The target is a LysR family transcriptional regulator from Pseudomonadota.

Target sequence: MDRLLSMAVFVSAVEEGSLVSAARRFGLSPSMAGKHVSAIEEQLKVRLLQRSTRKLTLTDVGRSYYTRCKRLLEEYEDANREAQDAQQSVHGILRVAAPTTFGALHLGRVVSNYLAEYHDVSIETR

Starting nanobody, numbered sequentially along the chain: QVQLVESGGGVVQAGGSLRLSCAASGSFDFIARMAWYRQAPGNVRRLVAAIRSSGRRTNYEDSVRGRFTISRDNAENTVSLQMNSLKPEDTAIYYCNVIYYDLSDNSIEESWGQGTQVTVSS

Here is the predicted structure of the unmutated complex.
Amino acid sequence: MDRLLSMAVFVSAVEEGSLVSAARRFGLSPSMAGKHVSAIEEQLKVRLLQRSTRKLTLTDVGRSYYTRCKRLLEEYEDANREAQDAQQSVHGILRVAAPTTFGALHLGRVVSNYLAEYHDVSIETR
Amino acid sequence: QVQLVESGGGVVQAGGSLRLSCAASGSFDFIARMAWYRQAPGNVRRLVAAIRSSGRRTNYEDSVRGRFTISRDNAENTVSLQMNSLKPEDTAIYYCNVIYYDLSDNSIEESWGQGTQVTVSS
């Protein structure tokens, strides 16, 4: 189970208000999105989500974990963007191994598409 | 529960500009996402732009990209939509939307503003 994808699914569920909406953004079924969150819970031996059928509800640990995961994903996207910007700023352009950042098949591509939304698309105005 | 107060709508000629603003107040720990939606007569409500808590992640409907800019002020819990180069097809009711962490039951909740009319005359 790709830990980075699982963190992204969890963060997206909070930002979208549901696992169904998060699943759609990642091209996953709702059950697979739920498996991603459960995999984190199993590995850490914690509960991130409370058992509620009405609304997405976070445990205290889940609330804290969300804050940390959000920052981690932003830092990951920043590192990728800085590498891409440095390559373009140099001009004379060497294609460095940016595609190897994820190393995974389809999962790496899905996470990259999600993380691209962390950056302001107005790069060309700079 | 969170209440949203929208302002800045009105009537403007094509090519003009408007700035929408929405302030969130109430009982919450954080607002995970703030967004603007719009609904033209006879159509469904559609996302125009969204911005996440860091202010760095934004999403725009294709038809407004490059013309509209969403921004948020976390200290004031306010989201704004700067709308430039307005076209008659931008005429709609614009709704503020937030997704937030409710302090009372630790749930992630959604709240909507009442809507503000934007009319772009040709």

The structures and effects described here are all computed predictions, and none has been checked at the bench.

The first step is Arg52Tyr, in CDR2 of the binder. The arginine forms salt bridges with the target's Glu15 and Glu16, but also sits close to its positively charged Arg25. Predicted affinity rises, and this variant becomes the template, the best design so far, on which further changes are made. The tyrosine still rests against Glu15 and hydrogen-bonds to both Glu16 and Arg25. A neutral polar ring probably suits this patch of mixed charge by engaging both kinds of neighbor without repulsion.

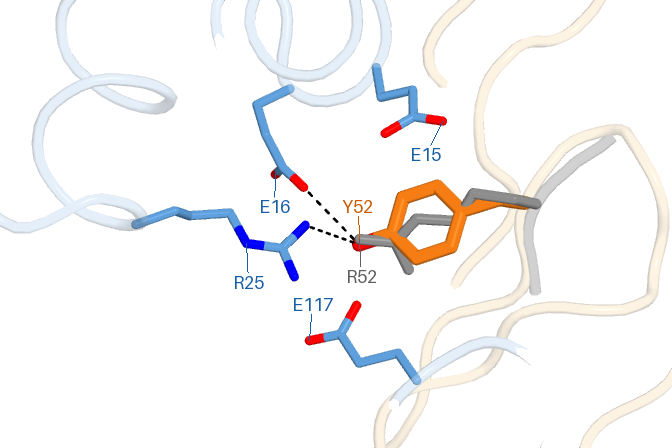
Arg52Tyr beside target Glu15, Glu16 and Arg25, with the old side chain in gray, the new one in orange and target residues in blue. Dashes in these pictures mark polar contacts in a single prediction; a bond that most other predictions lack is treated as absent in the text.

Ala32Leu enlarges a CDR1 residue that lies against the target's Val14 and Glu15. The change is predicted to be harmful. Leucine keeps Val14 and reaches Tyr66, but leaves Glu15, while the binder's Phe30 loses its own contact with Val14. The extra bulk seems to crowd a neighbor out of place.

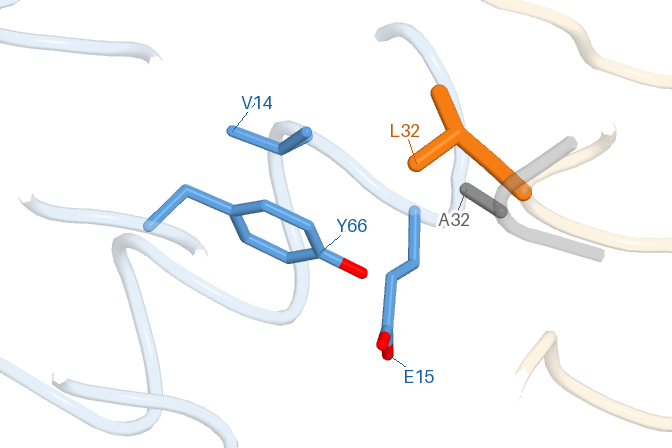
Ala32Leu with target Val14, Glu15 and Tyr66.

Also in CDR1, Asp29Phe replaces an aspartate that forms a salt bridge with the target's Arg63. Predicted affinity falls sharply. The complex can no longer be modelled with confidence, so there are no new contacts to interpret, though trading a charge partner for a large hydrophobic ring is a plausible cause.

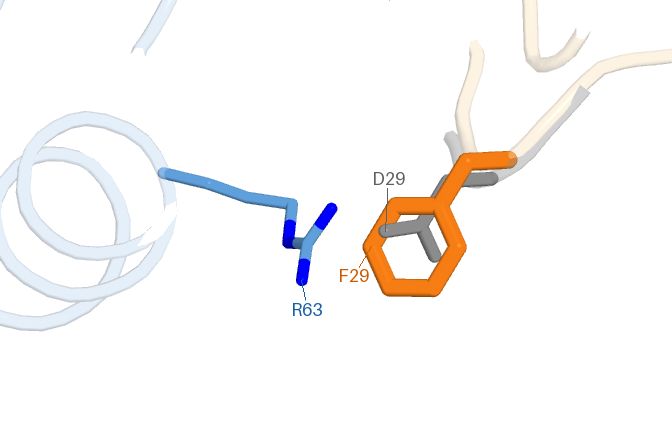
Asp29Phe with target Arg63.

Asp29Asn swaps the same partner of target Arg63 for an amide of nearly identical shape. This is predicted to be harmful, though less so than phenylalanine. Asparagine only grazes Arg63, and although a few contacts appear elsewhere, the binder's Ile99 and Tyr101 lose theirs with the target. Together, the two substitutions suggest that the negative charge matters here.

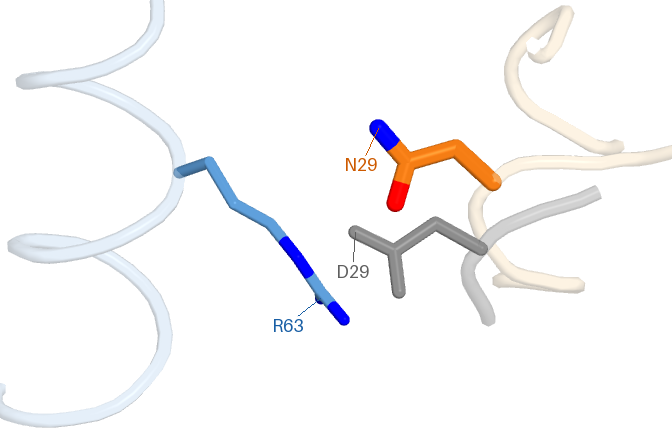
Asp29Asn with target Arg63.

The next step is Arg56Gly/Asn106Lys. In CDR2, Arg56 forms a salt bridge with the target's Asp78; in CDR3, Asn106 makes a main-chain hydrogen bond with the target's Leu58. With both changes, predicted affinity falls. Glycine makes no lasting contact, whereas lysine preserves the main-chain bond and adds a salt bridge to target Asp60. The lost bridge may outweigh the new one, but this pair alone cannot separate the effects.

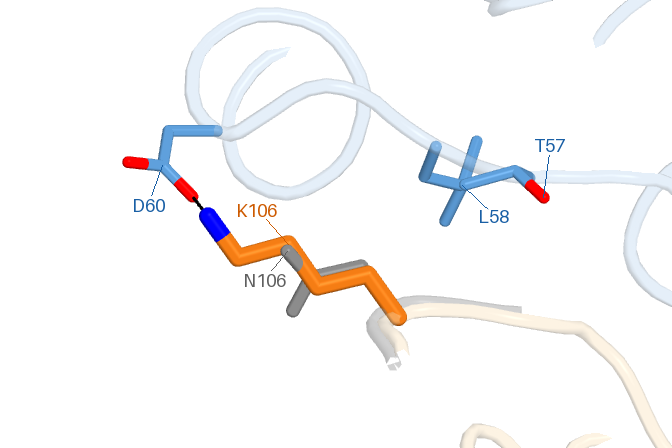
Asn106Lys with target Thr57, Leu58 and Asp60.

Tyr52Trp puts a larger ring in place of the tyrosine that hydrogen-bonds to the target's Glu16 and Arg25. The substitution is predicted to be harmful. Tryptophan still leans on Glu15 but makes neither hydrogen bond, and the binder's Arg57 takes over from its Arg33 as the partner of Glu16. Aromatic surface is apparently not enough without a well-placed hydroxyl.

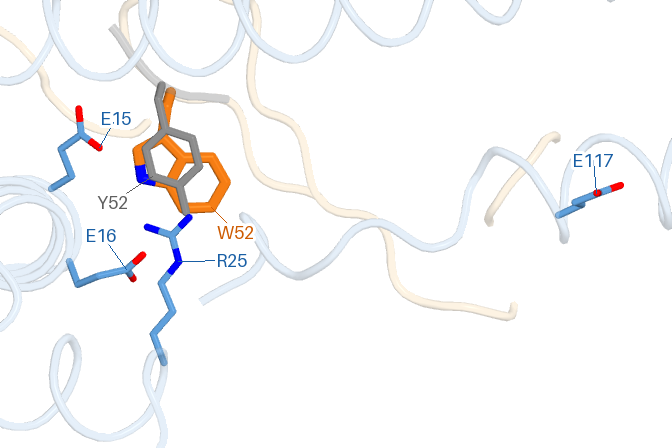
Tyr52Trp with target Glu15, Glu16 and Arg25.

Arg56Gly on its own removes the side chain paired with the target's Asp78. Predicted affinity falls. Glycine has no stable hold on the target, and the binder's Tyr52 also loses its hydrogen bond to target Arg25. This change could account for the decline of the earlier pair, probably through lost contact and a looser loop.

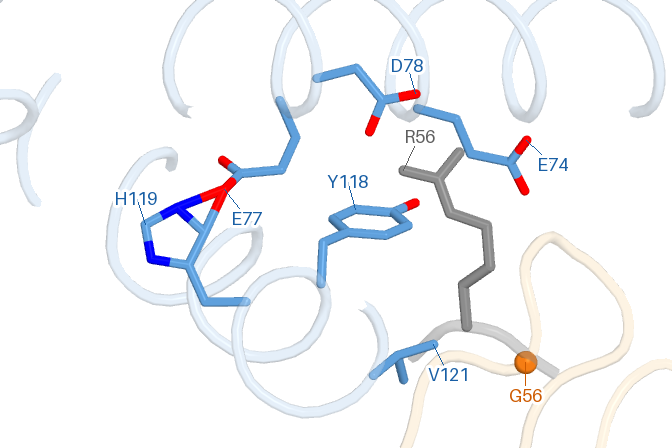
Arg56Gly with target Glu74, Glu77 and Asp78.

Next door in CDR2, Arg57Ile replaces an arginine that forms salt bridges with the target's Glu15 and Glu117 and lies against Tyr114 and Tyr118, though it is also near the like charge of Arg25. The change is predicted to be harmful. Isoleucine finds no consistent partner, and the binder's Tyr52 and Ser53 lose hydrogen bonds to target Arg25 and Lys70, respectively. Any relief from repulsion seems too small to pay for these losses.

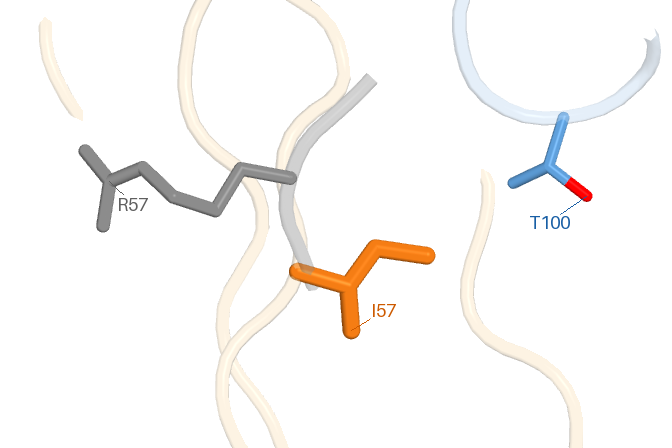
Arg57Ile with target Thr100, the old binder laid onto the new pose.

Ile99Glu introduces an acid in CDR3, where isoleucine nestles against the target's Glu15, Glu16 and Gly17. Predicted affinity falls steeply. No reliable binding mode emerges, but a carboxylate placed beside two glutamates would be expected to repel them.

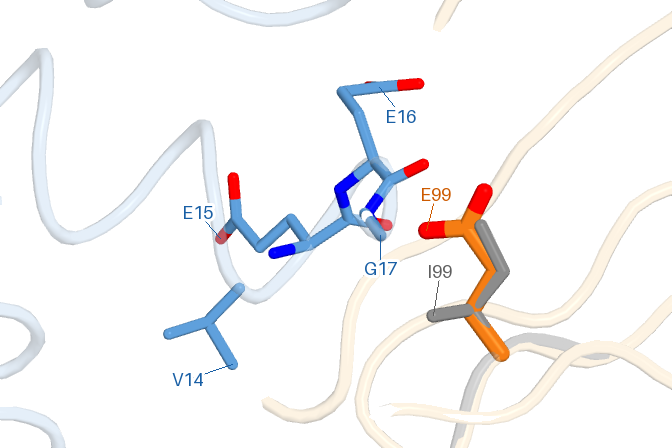
Ile99Glu laid onto the earlier design's pose, with target Val14, Glu15, Glu16 and Gly17.

Arg57Leu/Tyr101His alters both the arginine bridging to the target's Glu15 and Glu117 and a CDR3 tyrosine resting on the target's Leu58 and Arg63. The combination is predicted to be harmful. Leucine merely brushes target Arg25, and the smaller histidine keeps Arg63 but not Leu58. Losing the arginine's salt bridges is a likely contributor, as with isoleucine, but neither change is isolated here.

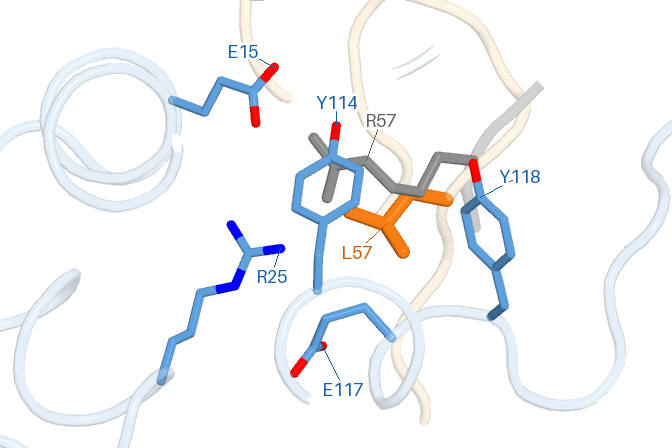
Arg57Leu with target Glu15, Arg25, Tyr114, Glu117 and Tyr118.

Further along CDR3, Glu109Tyr replaces a glutamate that lies along the target's Lys55 and pairs with its charge. Predicted affinity falls. Tyrosine stays against the lysine and hydrogen-bonds to it, and the binder's Ser107 gains a hydrogen bond to target Thr57. These neutral interactions appear to be a poor exchange for the salt bridge.

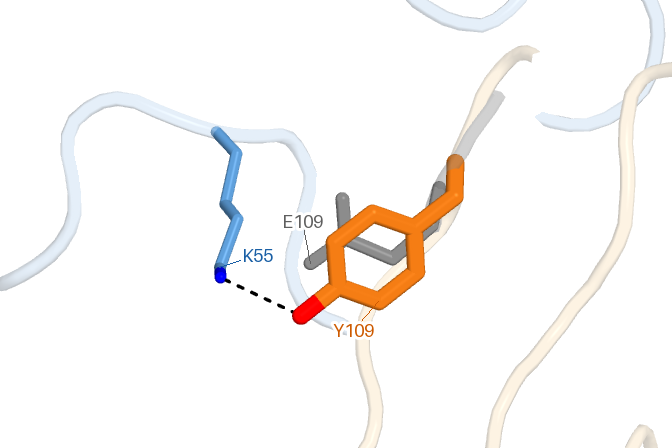
Glu109Tyr with target Lys55.

Ile108Lys changes a CDR3 residue that touches the target's Val14, Leu56 and Leu58 and shares a main-chain hydrogen bond with Leu56. It is predicted to be helpful, and the variant becomes the template. Lysine keeps that bond and lies against Gly17 and Leu56. The binder shifts, bringing its Phe30 onto target Leu58 and its Tyr52 against Glu16, while some CDR3 contacts disappear. The lysine forms no salt bridge, so the benefit may come from this repositioning.

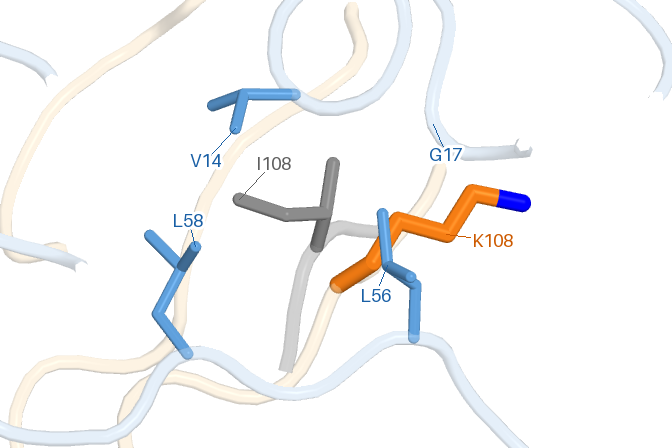
Ile108Lys with target Val14, Gly17, Leu56 and Leu58.

Back in CDR1, Ala32Met lengthens the alanine that now touches only the target's Glu15. This is predicted to be severely harmful. The placement of the binder becomes uncertain, leaving no contacts to read. Taken with leucine, the result suggests that there is room here only for a small side chain.

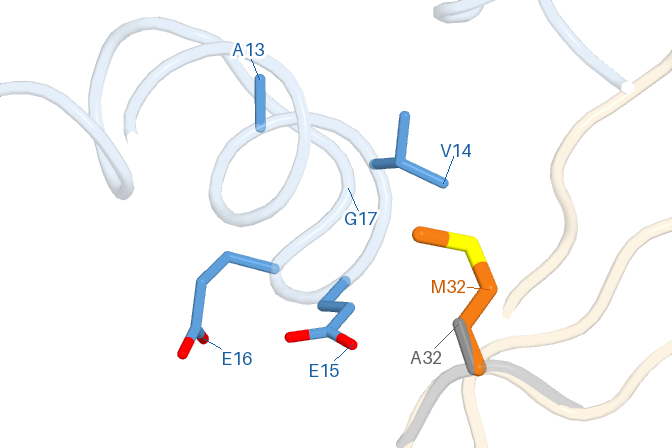
Ala32Met laid onto the earlier design's pose, with target residues Ala13 through Gly17.

Gly55Arg/Arg56Tyr alters adjacent CDR2 positions. The glycine has no regular contact, and the arginine now forms salt bridges with the target's Glu74 and Asp78. Predicted affinity rises, and both changes enter the template. The new Arg55 takes over both bridges, while Tyr56 lies along target Glu77, Asp78 and Arg81 and hydrogen-bonds to Asp78. The binder's Ser54 also moves its hydrogen bonding from target Glu74 to Glu15. The pair probably works by keeping a positive charge on this acidic helix while covering more of it, although neither change can be credited alone.

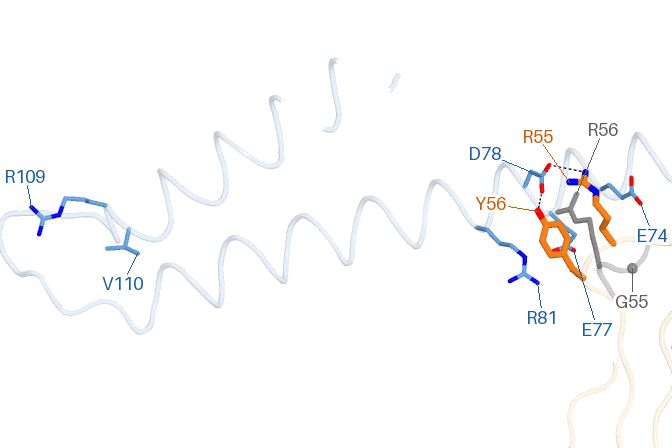
Gly55Arg/Arg56Tyr with target Glu74, Glu77, Asp78 and Arg81.

Lys108Ile restores the original residue in this new setting, removing the lysine that lies against the target's Gly17 and Leu56. The reversal is predicted to be very harmful. Isoleucine keeps the main-chain bond and returns to target Val14, and several earlier contacts reappear. However, the binder's Phe30 leaves target Leu58, and its Ser54 loses a main-chain hydrogen bond to Glu15. Lysine may support a pose that suits the remodelled CDR2, but the contacts do not readily explain so large an effect.

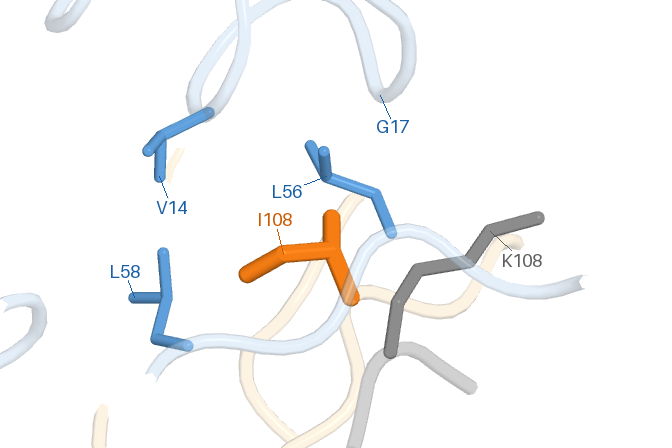
Lys108Ile with target Val14, Gly17, Leu56 and Leu58.

Asn106Gln adds a methylene to the CDR3 asparagine, which hydrogen-bonds to the target's Leu58 through the main chain and also to Asp60. The change is predicted to be harmless but brings no clear gain, so the template keeps asparagine. Glutamine retains the main-chain bond and exchanges Asp60 for contact with target Arg63. The tolerance plausibly reflects an anchor that depends mostly on the backbone.

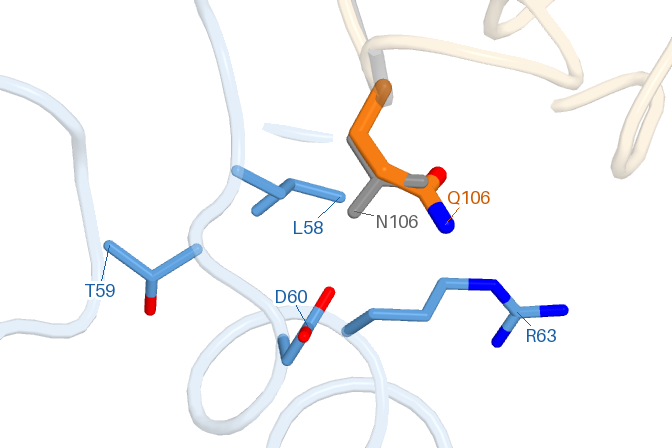
Asn106Gln with target Leu58, Thr59, Asp60 and Arg63.

Ser53Ala/Ser54Phe removes two CDR2 hydroxyls, from serines that hydrogen-bond to the target's Lys70 and Glu15, respectively. Predicted affinity is essentially unchanged, and the template stays as it is. Alanine makes only glancing contacts, while phenylalanine settles against target Val11, Lys70, Leu73 and Glu74 and keeps the main-chain bond to Glu15. The added packing may roughly offset the lost hydrogen bonds.

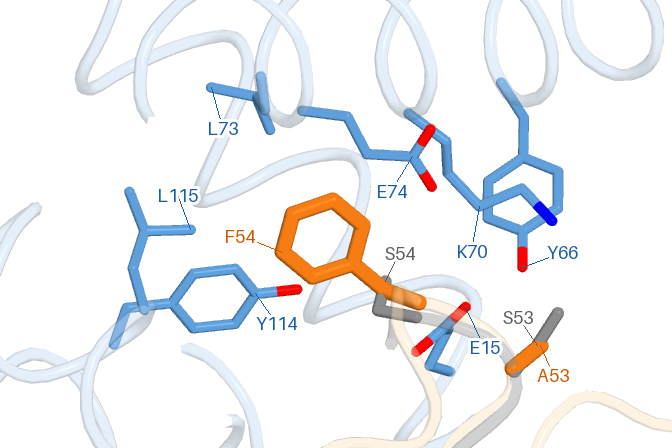
Ser53Ala/Ser54Phe with target Glu15, Tyr66, Lys70, Leu73 and Glu74, the old binder laid onto the new pose.

Tyr52Lys puts a positive charge where the binder's tyrosine now rests against the target's Glu15 and Glu16 and hydrogen-bonds to the latter. Predicted affinity falls drastically. No trustworthy complex is obtained, so the cause is uncertain. Lysine lacks the flat surface of tyrosine or arginine, and it may also bring back the repulsion from target Arg25.

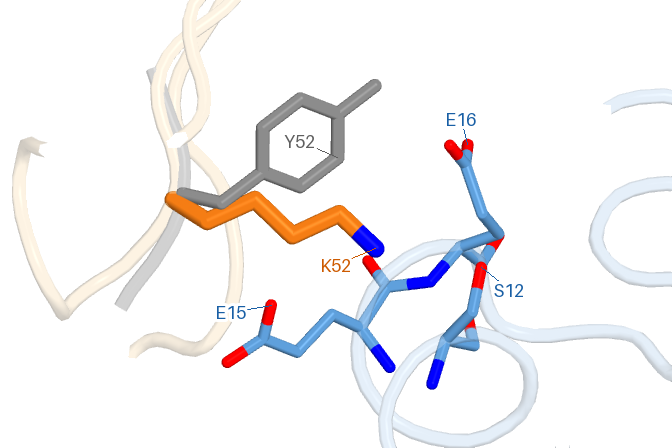
Tyr52Lys laid onto the earlier design's pose, with target Ser12, Glu15 and Glu16.

The best design overall carries Arg52Tyr/Gly55Arg/Arg56Tyr/Ile108Lys. Its interface is modelled with confidence, and its predicted affinity is far above that of the starting nanobody.

Final sequence: QVQLVESGGGVVQAGGSLRLSCAASGSFDFIARMAWYRQAPGNVRRLVAAIYSSRYRTNYEDSVRGRFTISRDNAENTVSLQMNSLKPEDTAIYYCNVIYYDLSDNSKEESWGQGTQVTVSS

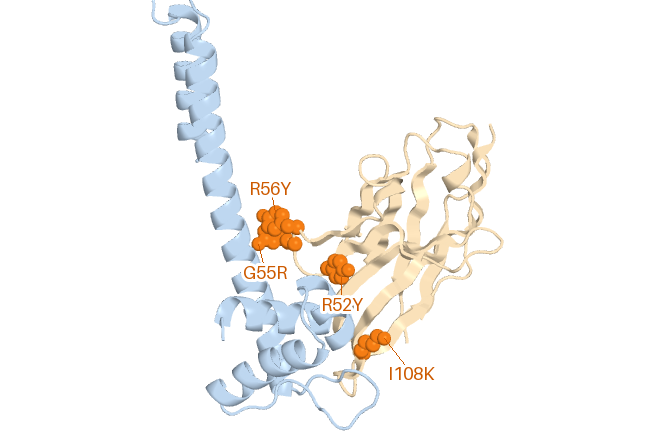
The final complex, with the target in pale blue, the binder in pale orange and the side chains that differ from the start as orange spheres.

For this target, the predictions favor a CDR2 matched to two acidic patches. Around target Glu15 and Glu16, that means tyrosine at binder position 52, rather than a positive residue or tryptophan, and arginine at 57. Along the target helix bearing Glu74 and Asp78, it means arginine at 55 together with tyrosine at 56. On the other loops, the predictions favor acids at binder positions 29 and 109, facing target Arg63 and Lys55, with Phe30 covering the target's Val14, Leu58 and Tyr66. Binder residues 106 and 108 hold the target's Leu58 and Leu56 through main-chain hydrogen bonds, and lysine is preferred to isoleucine at 108.

There is some latitude at binder position 106, and at 53 and 54 when changed together. The models argue against bulk at 32, an acid at 99, glycine at 56, an aliphatic side chain at 57, and neutral replacements for the acids at 29 and 109.